User: A tyrosine sits among the greasy side chains of a helical patch on my target, a cyclic nucleotide-binding domain-containing protein from Comamonadaceae. How does my 94-residue minibinder meet it?

Target: MSEKLLGLALAFAHPIDPETPANALTDAQWAALAGYLVQIPLVEAEILFQRRRQERSLYFIETGRVHIHYENDKGAIRAALVSAGSLFGEASFLGNLPRQATAQVAAAGRAWQLSRLKFTELYTRQPDLALQIIQLAGTTLAQRARNARRRPAIA

Starting design: GKRSKALIRLLALFFLVAAKFADLNAKDFLKEVKKYLSSKKAPKVFKKAFEEIEKTLSDEEIEEIAEILLEVYREFKNSEKFVKAINKQFEKYS

In silico complex, binder last:
């Protein structure tokens, strides 16, 4: 069980994107997190979630790549790529907002899902780890806000 | 990276200030954050982090982040364990 997330922990120790926030979990924290995550296969072209949907899970990418895309006010398609060692879904996970963009698999691989139900269990039982997850998601949100020019407060 | 550390410190700063001011809207909350940063009590690391963030994010983006983090704090503030975890993290910057 504790070895379940070794691949994920390794990916987050050596993220593909050098701009990934430095707040990586320890090996012990990855082991503790294992009981709260569900493995999700990344199947090329599959839609993981759609813009405007009410879904709040946080996703951690072990292998593969995911496109995050939406159409802005001017009708232009905006897209970003999220790779191994990074997370996505952070805005709705933190802010209780509809999805701000669509997540679609760009390259096959493996991700891990943290639902809000499981996150509630996590913060009750392991509040220090829950705070680390909030910080990782929050720093990711802040870093991406500058680049995306998105309107996260708009549903 | 330098920006990455500034973001981590920004979040710690926001949770620290939220302990007293979580019921404010984001604009008024940020006024209290700036007031704290101007005081003699504020560690220099928080002031430097906020200055760095202001160079890279617009006022509107900072307000949106503050709004989300206030919602997070309000959701969990009644958890003694969560509040203790936040206070423990602040000790890292004292």
């Amino acid at each position: 069980m504790s070895e379940k997330l070794l691949g994920l922990a390794l990916a987050f120790a050596h993220p593909i994107d050098p701009e990934t926030p430095a707040n990586a979990l320890t090996d012990a924290q990855w082991a503790a997190l294992a009981g709260y995550l569900v493995q999700i296969p990344l199947v090329e072209a599959e839609i993981l979630f759609q813009r405007r949907r009410q879904e709040r899970s946080l996703y951690f990418i072990e292998t593969g790549r995911v496109h995050i895309h939406y159409e802005n006010d001017k009708g232009a398609i905006r897209a970003a790529l999220v790779s191994a060692g990074s997370l996505f879904g952070e805005a709705s996970f933190l802010g209780n907002l509809p999805r701000q963009a669509t997540a679609q698999v760009a390259a096959a691989g493996r991700a891990w899902q943290l639902s809000r139900l499981k996150f509630t269990e996590l913060y009750t039982r392991q509040p220090d780890l829950a705070l680390q997850i909030i910080q990782l998601a929050g720093t990711t949100l802040a870093q991406r806000a500058r680049n995306a020019r998105r309107r996260p407060a708009i549903a | 990276g330098k920006r990455s550390k500034a973001l981590i410190r920004l979040l710690a700063l926001f949770f620290l200030v939220a302990a007293k001011f979580a019921d404010l809207n984001a604009k008024d909350f940020l006024k209290e954050v700036k007031k704290y940063l101007s005081s003699k009590k504020a560690p220099k690391v928080f002031k430097k982090a906020f200055e760095e963030i202001e160079k890279t994010l617009s006022d509107e983006e900072i307000e949106e982040i503050a709004e989300i983090l206030l919602e997070v704090y309000r959701e969990f503030k009644n958890s003694e364990k969560f509040v203790k975890a936040i206070n423990k993290q602040f000790e890292k910057y004292s």

Reply: Every structure and binding outcome here comes from computer prediction, with nothing measured experimentally. That tyrosine, target Tyr123, meets binder Phe76 and Ser79. The binder's helices 1 and 4 lay hydrophobic side chains along the target helix running through Leu131 and Ala142. Around them, binder Glu61, Glu75 and Lys88 form salt bridges with target Arg149, Arg116 and Asp128, respectively.

User: What happens with Ile8Val and Leu69Met?

Reply: This candidate ranks far higher and becomes the running best. In helix 1, Val8 keeps isoleucine's contacts with target Asn23 and Thr139. In helix 4, Met69 grazes target Ile134 and Gly138, where leucine makes no steady contact. Methionine's longer reach may help, though the edits share the credit.

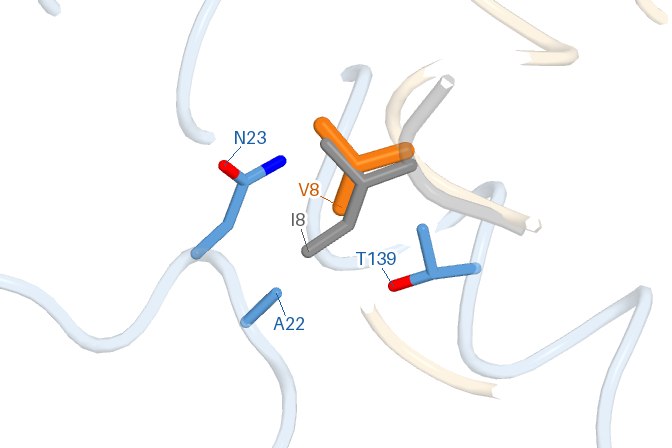
Ile8Val, old side chain gray and new orange, with target Ala22, Asn23 and Thr139 in blue. The close-ups each come from a single predicted structure, whose polar contacts are dashed; the text follows the consensus of the predictions, so the two can differ.

User: And adding Glu75Gln and Lys81Glu?

Reply: The pair underperforms in silico and is dropped. Gln75 trades a salt bridge to target Arg116 for hydrogen bonds to that arginine and the Leu94 backbone. Glu81 still meets target Pro127 but loses lysine's hydrogen bond to the Thr124 backbone. Either original charge could matter.

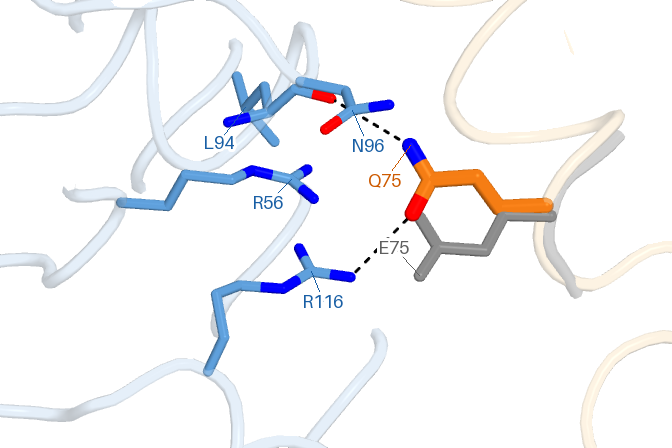
Glu75Gln with target Arg56, Leu94, Asn96 and Arg116.

User: How about Ile53Val with Asn87Asp?

Reply: This candidate is predicted to bind more tightly, so both edits carry forward. Neither position, in helices 3 and 5 respectively, steadily touches the target before or after, so the contacts leave the gain unexplained.

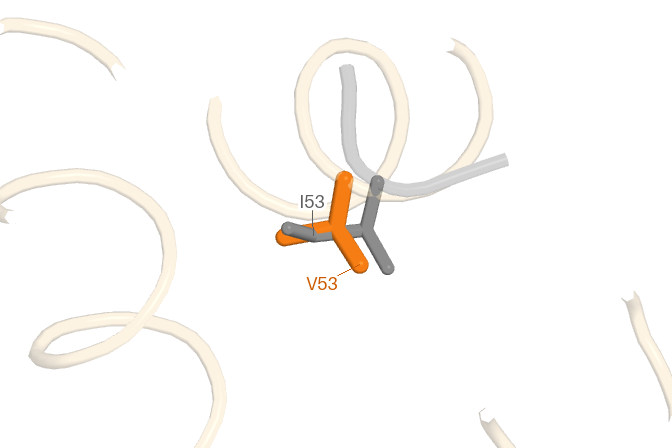
Ile53Val, with no target residue near enough to draw.

User: What do Leu11His and Ser79Trp do?

Reply: They rank far lower, and the binder cannot be placed reliably. In the running best, Leu11 lies against target Gly138 and Thr139, and loop residue Ser79 against target Tyr123. Polar histidine may suit that close fit poorly, or bulky tryptophan may crowd the tyrosine.

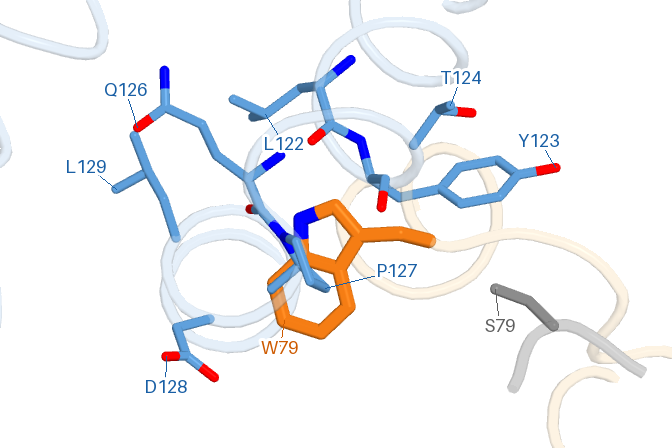
Ser79Trp overlaid on the earlier design's pose, near target Tyr123, Thr124 and Pro127.

User: And Leu11Ile with Ile65Thr?

Reply: The ranking is essentially unchanged, and the running best stays. Ile11 keeps leucine's contacts and adds target Gln135, while the smaller Thr65 in helix 4 only brushes target Ala142, which isoleucine rests against. Both edits may be tolerated, or their effects may cancel.

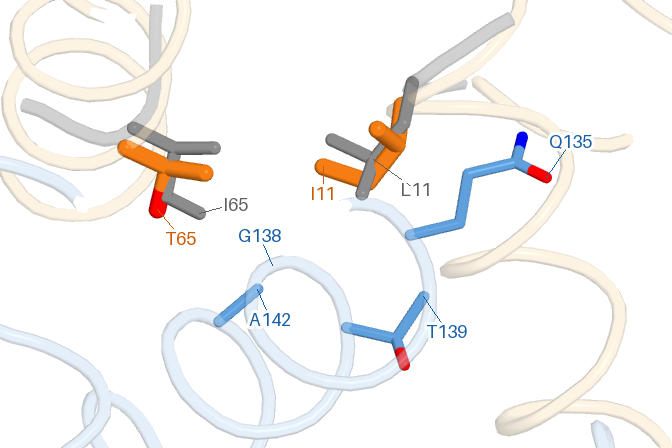
Leu11Ile and Ile65Thr with target Gln135, Gly138, Thr139 and Ala142.

User: What about Phe76Asn and Gln89Ala?

Reply: Predicted binding is far weaker, with no dependable arrangement of the complex. The edits remove the Phe76 ring from target Phe119 and Tyr123, along with the Gln89 side chain that touches target Leu131 and hydrogen-bonds to Gln135. The shorter replacements probably leave those surfaces uncovered.

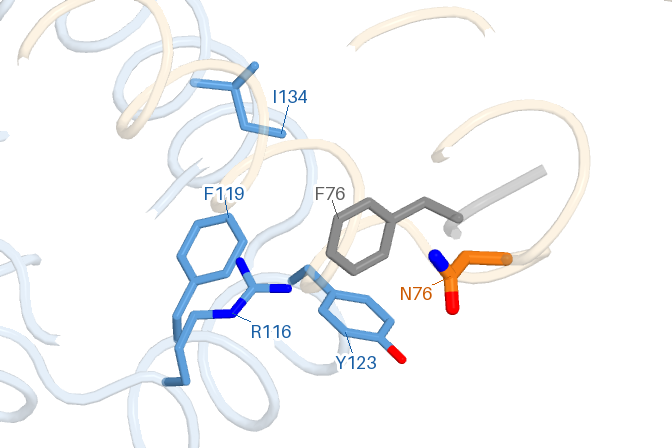
Phe76Asn overlaid on the earlier design's pose, with target Arg116, Phe119, Tyr123 and Ile134.

User: How do Thr56Val and Gln89Leu fare?

Reply: They rank about level with the running best and are not kept. Val56 in helix 3 sits more fully against target Arg146 than threonine does. Leu89 touches target Leu131 and Gln135 without glutamine's hydrogen bond, suggesting that this bond is dispensable when packing replaces it.

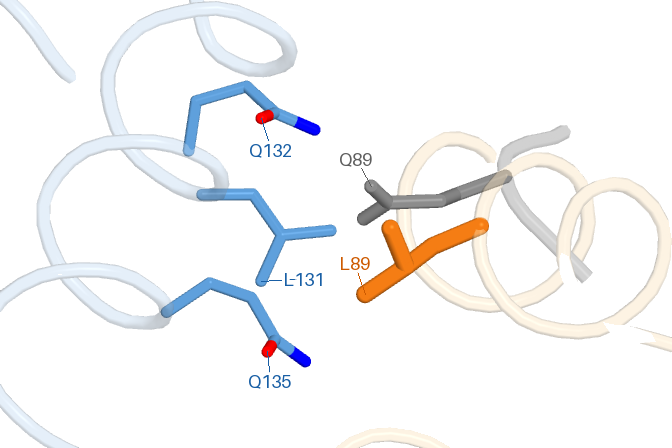
Gln89Leu with target Leu131, Gln132 and Gln135.

User: And Leu7Met with Phe76Glu?

Reply: This candidate underperforms badly in silico, and its position on the target is uncertain. The original Leu7 contacts target Thr139, Ala142 and Gln143. Methionine preserves its hydrophobic character, so a charge in place of the Phe76 ring is the likelier cause, though that is an inference.

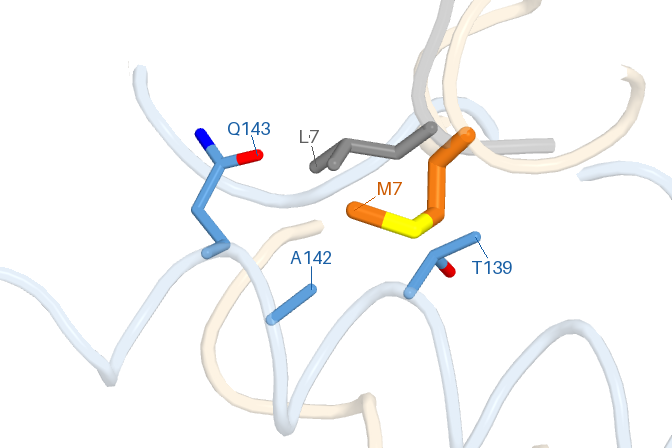
Leu7Met overlaid on the earlier design's pose, with target Thr139, Ala142 and Gln143.

User: What comes of Phe21Tyr and Glu80Pro?

Reply: They rank higher, giving a new running best. Neither position has a steady target contact before or after. Elsewhere, binder Val8 leaves target Thr139 and gains a backbone hydrogen bond to Gln135, which binder Gln89 now also leans against. Proline may stiffen the start of helix 5, but any effect looks indirect.

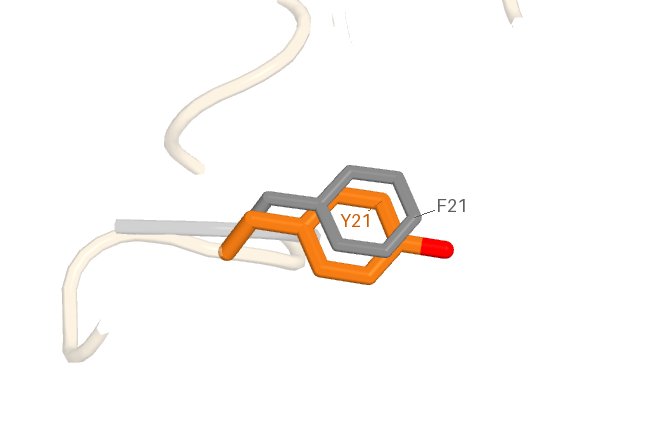
Phe21Tyr, with no target residue close enough to show.

User: What about Phe15Tyr and Glu61Asp?

Reply: The pair is predicted to bind much more weakly. In helix 1, Phe15 touches target Leu131 and Ile134, whereas Tyr15 retains only Ile134. Asp61 keeps the salt bridge to target Arg149 but loses glutamate's packing against it. A hydroxyl on a greasy patch or a shorter acid could each be costly.

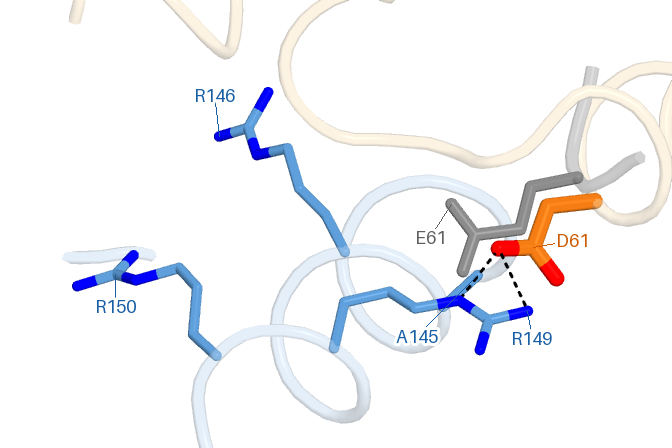
Glu61Asp with target Ala145, Arg146, Arg149 and Arg150.

User: And Glu61Trp with Phe82Leu?

Reply: That candidate ranks far lower. Trp61 reaches target Ala145, Pro152 and Ile154 but gives up the Arg149 salt bridge. In helix 5, Leu82 meets target Pro127 instead of Tyr123 and Leu131, and binder Lys88 loses its bridge to target Asp128. The new hydrophobic contacts apparently fail to repay these losses.

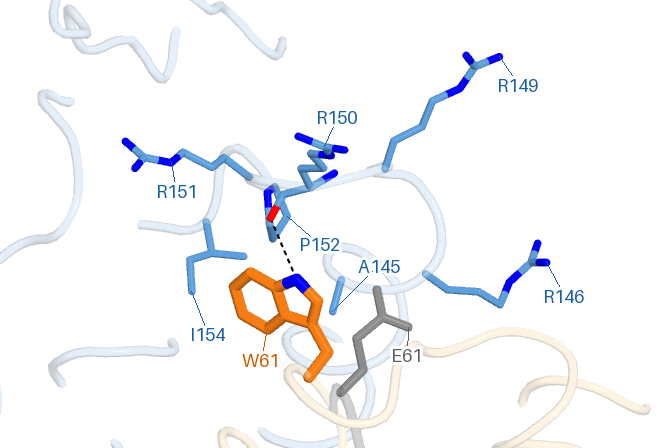
Glu61Trp with target Ala145, Arg149, Pro152 and Ile154.

User: How do Ser58His and Glu71Thr compare?

Reply: Predicted binding hardly moves, so the running best stands. His58, in a loop, gains a contact with target Arg149 that serine lacks. Thr71 settles against target Gly95, where glutamate only skims Gly95 and Asn96. These added contacts bring no evident benefit.

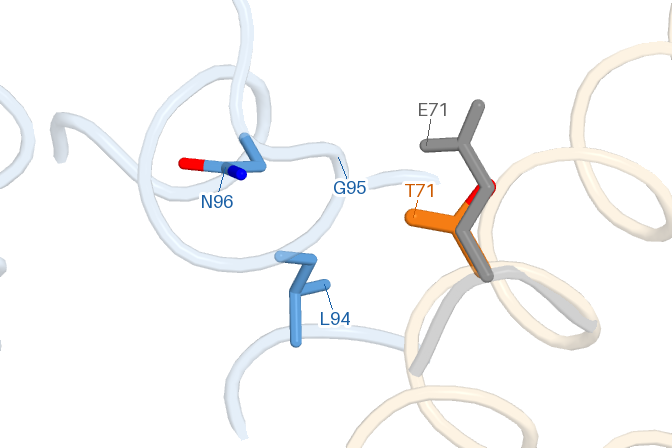
Glu71Thr with target Leu94, Gly95 and Asn96.

User: What happens with Val8Ile and Arg9Phe?

Reply: They underperform in silico. Restoring isoleucine regains target Thr139 but loses the backbone hydrogen bond to Gln135. Binder position 9 has no steady target contact either way. Valine may fit better, although swapping a charged neighbour for a greasy ring could also disturb the binder.

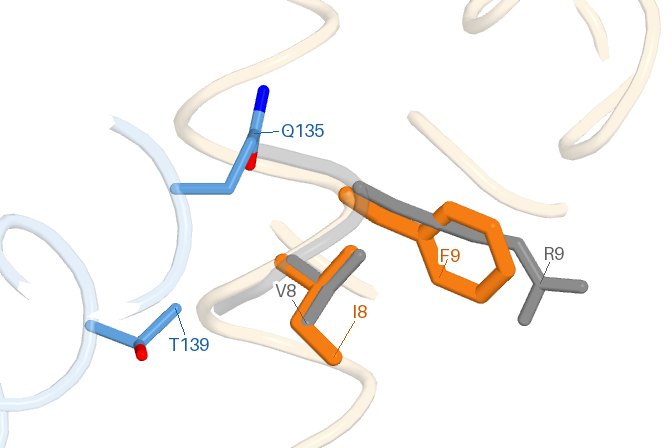
Val8Ile and Arg9Phe with target Gln135 and Thr139.

User: And Ala85Pro with Ile86Ala?

Reply: Much weaker binding is predicted. Ala85 touches target Asp128 and Ile86 touches target Leu131; neither replacement holds a contact, and binder Lys88 loses its salt bridge. Proline within a helix breaks backbone hydrogen bonding, so it may distort helix 5 while alanine removes hydrophobic bulk.

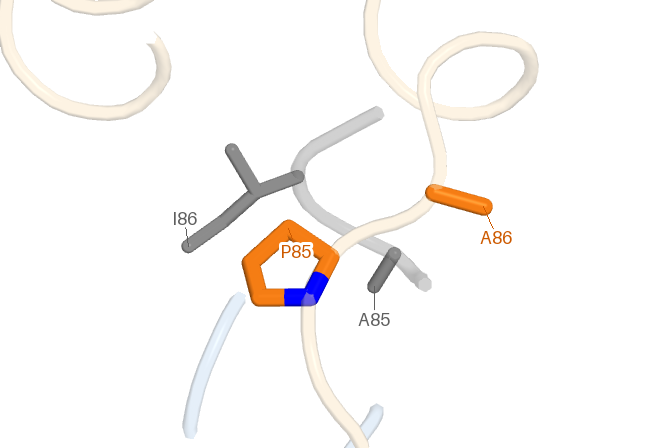
Ala85Pro and Ile86Ala, with the old binder overlaid on the new pose and no target residue near enough to draw.

User: What about Leu11Ala and Phe15Met?

Reply: This candidate ranks far below the running best. Leu11 covers target Gln135, Gly138 and Thr139, while alanine just grazes Gln135 and Thr139. Met15 loses target Ile134 and scarcely reaches Leu131. Helix 1 seems to need enough bulk to meet the target helix.

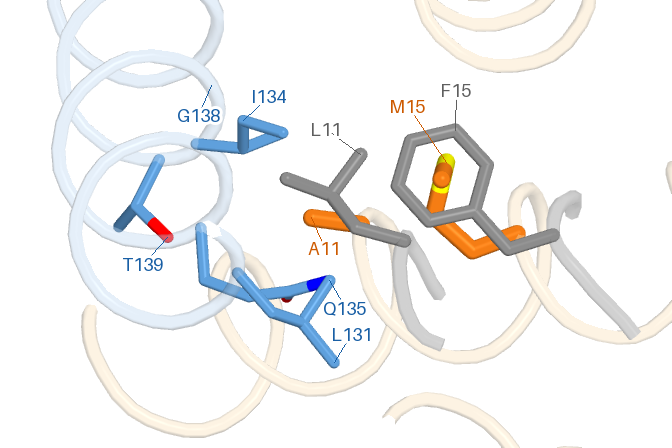
Leu11Ala and Phe15Met with target Leu131, Ile134, Gln135, Gly138 and Thr139.

User: How do Ser79Met and Gln89Tyr do?

Reply: They underperform heavily in silico. Met79 still touches target Tyr123 but lacks the hydrogen bond serine makes to it in the running best. Tyr89 retains glutamine's contacts with target Leu131 and Gln135, hydrogen bond included. That points toward losing the small polar serine, without clearing the bulkier Tyr89.

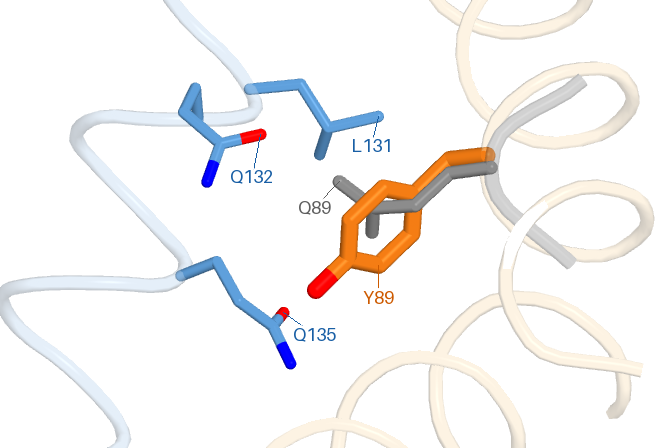
Gln89Tyr with target Leu131, Gln132 and Gln135.

User: And Leu57Met with Phe82Met?

Reply: They rank about the same, and neither is carried forward. Loop residue Met57 keeps leucine's contact with target Arg146. Met82 holds target Tyr123 and Leu131 and adds Pro127 and Ala130, while contacts elsewhere come and go. Flexible methionine can apparently stand in for this ring.

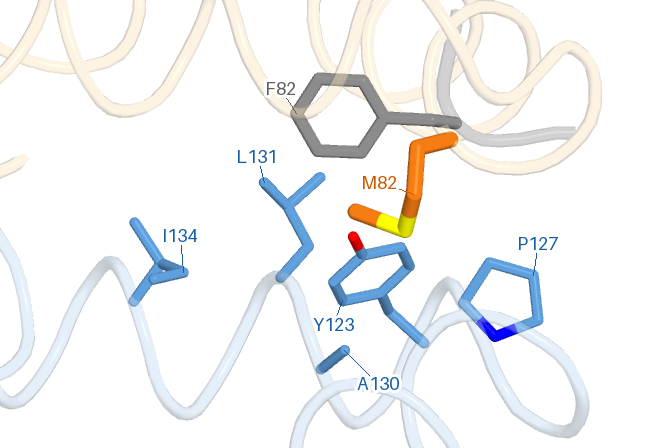
Phe82Met with target Tyr123, Pro127, Ala130 and Leu131.

User: What do Leu57Phe and Phe76Ile give?

Reply: This candidate is predicted to bind far more weakly. Phe57 keeps target Arg146 and adds Ala142. Ile76 still touches target Tyr123 but loses Phe119 and the backbone hydrogen bond to Tyr123. Hydrophobicity alone may be insufficient at binder position 76, though the larger Phe57 could also contribute.

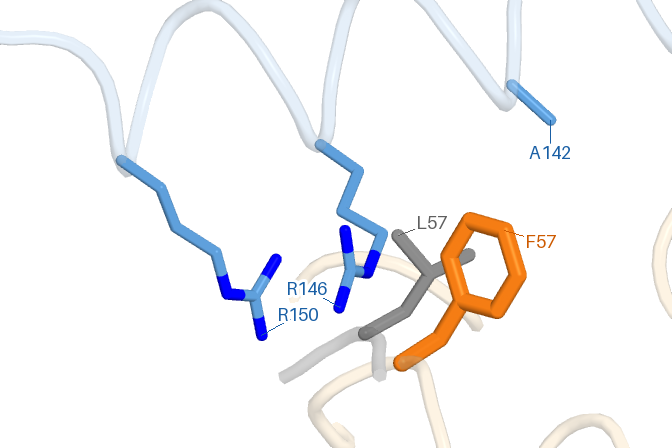
Leu57Phe with target Ala142, Arg146 and Arg150.

User: Which design is best overall?

Reply: The one carrying Ile8Val, Phe21Tyr, Ile53Val, Leu69Met, Glu80Pro and Asn87Asp. It ranks far higher than the start, and its interface is predicted with confidence.

Final design: GKRSKALVRLLALFFLVAAKYADLNAKDFLKEVKKYLSSKKAPKVFKKAFEEVEKTLSDEEIEEIAEIMLEVYREFKNSPKFVKAIDKQFEKYS

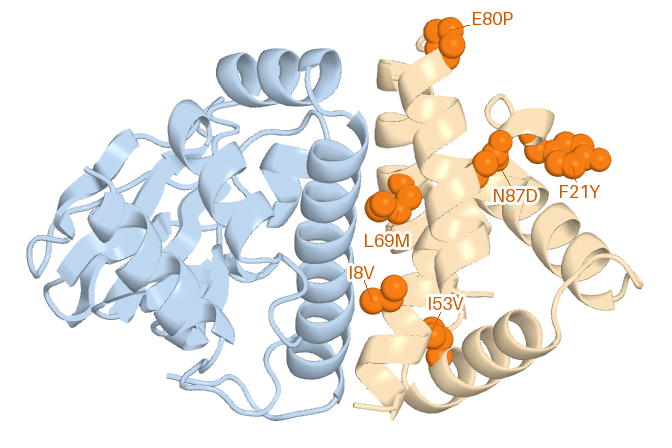
The final complex, target pale blue and binder pale orange, with side chains that differ from the start as orange spheres.

User: So what does this target want from a binder?

Reply: The predictions favor a hydrophobic core with matched charges around it, although paired edits make each position's role an inference. On the binder, they favor phenylalanine at 76 against target Phe119 and Tyr123, phenylalanine at 15 against target Leu131 and Ile134, and leucine or isoleucine at 11 over target Gly138. Binder position 82 accepts phenylalanine or methionine, and 89 glutamine or leucine. Binder Leu7, Ile68, Val72 and Ile86 extend the hydrophobic face.

At the rim, they favor a small polar Ser79 beside target Tyr123, with Glu61, Glu75 and Lys88 facing target Arg149, Arg116 and Asp128. They disfavor shrinking the core side chains or making them polar, adding bulk at 79, and placing proline in the middle of helix 5. The candidates that rise in rank keep all these anchors and change residues at the margins of the interface or away from it.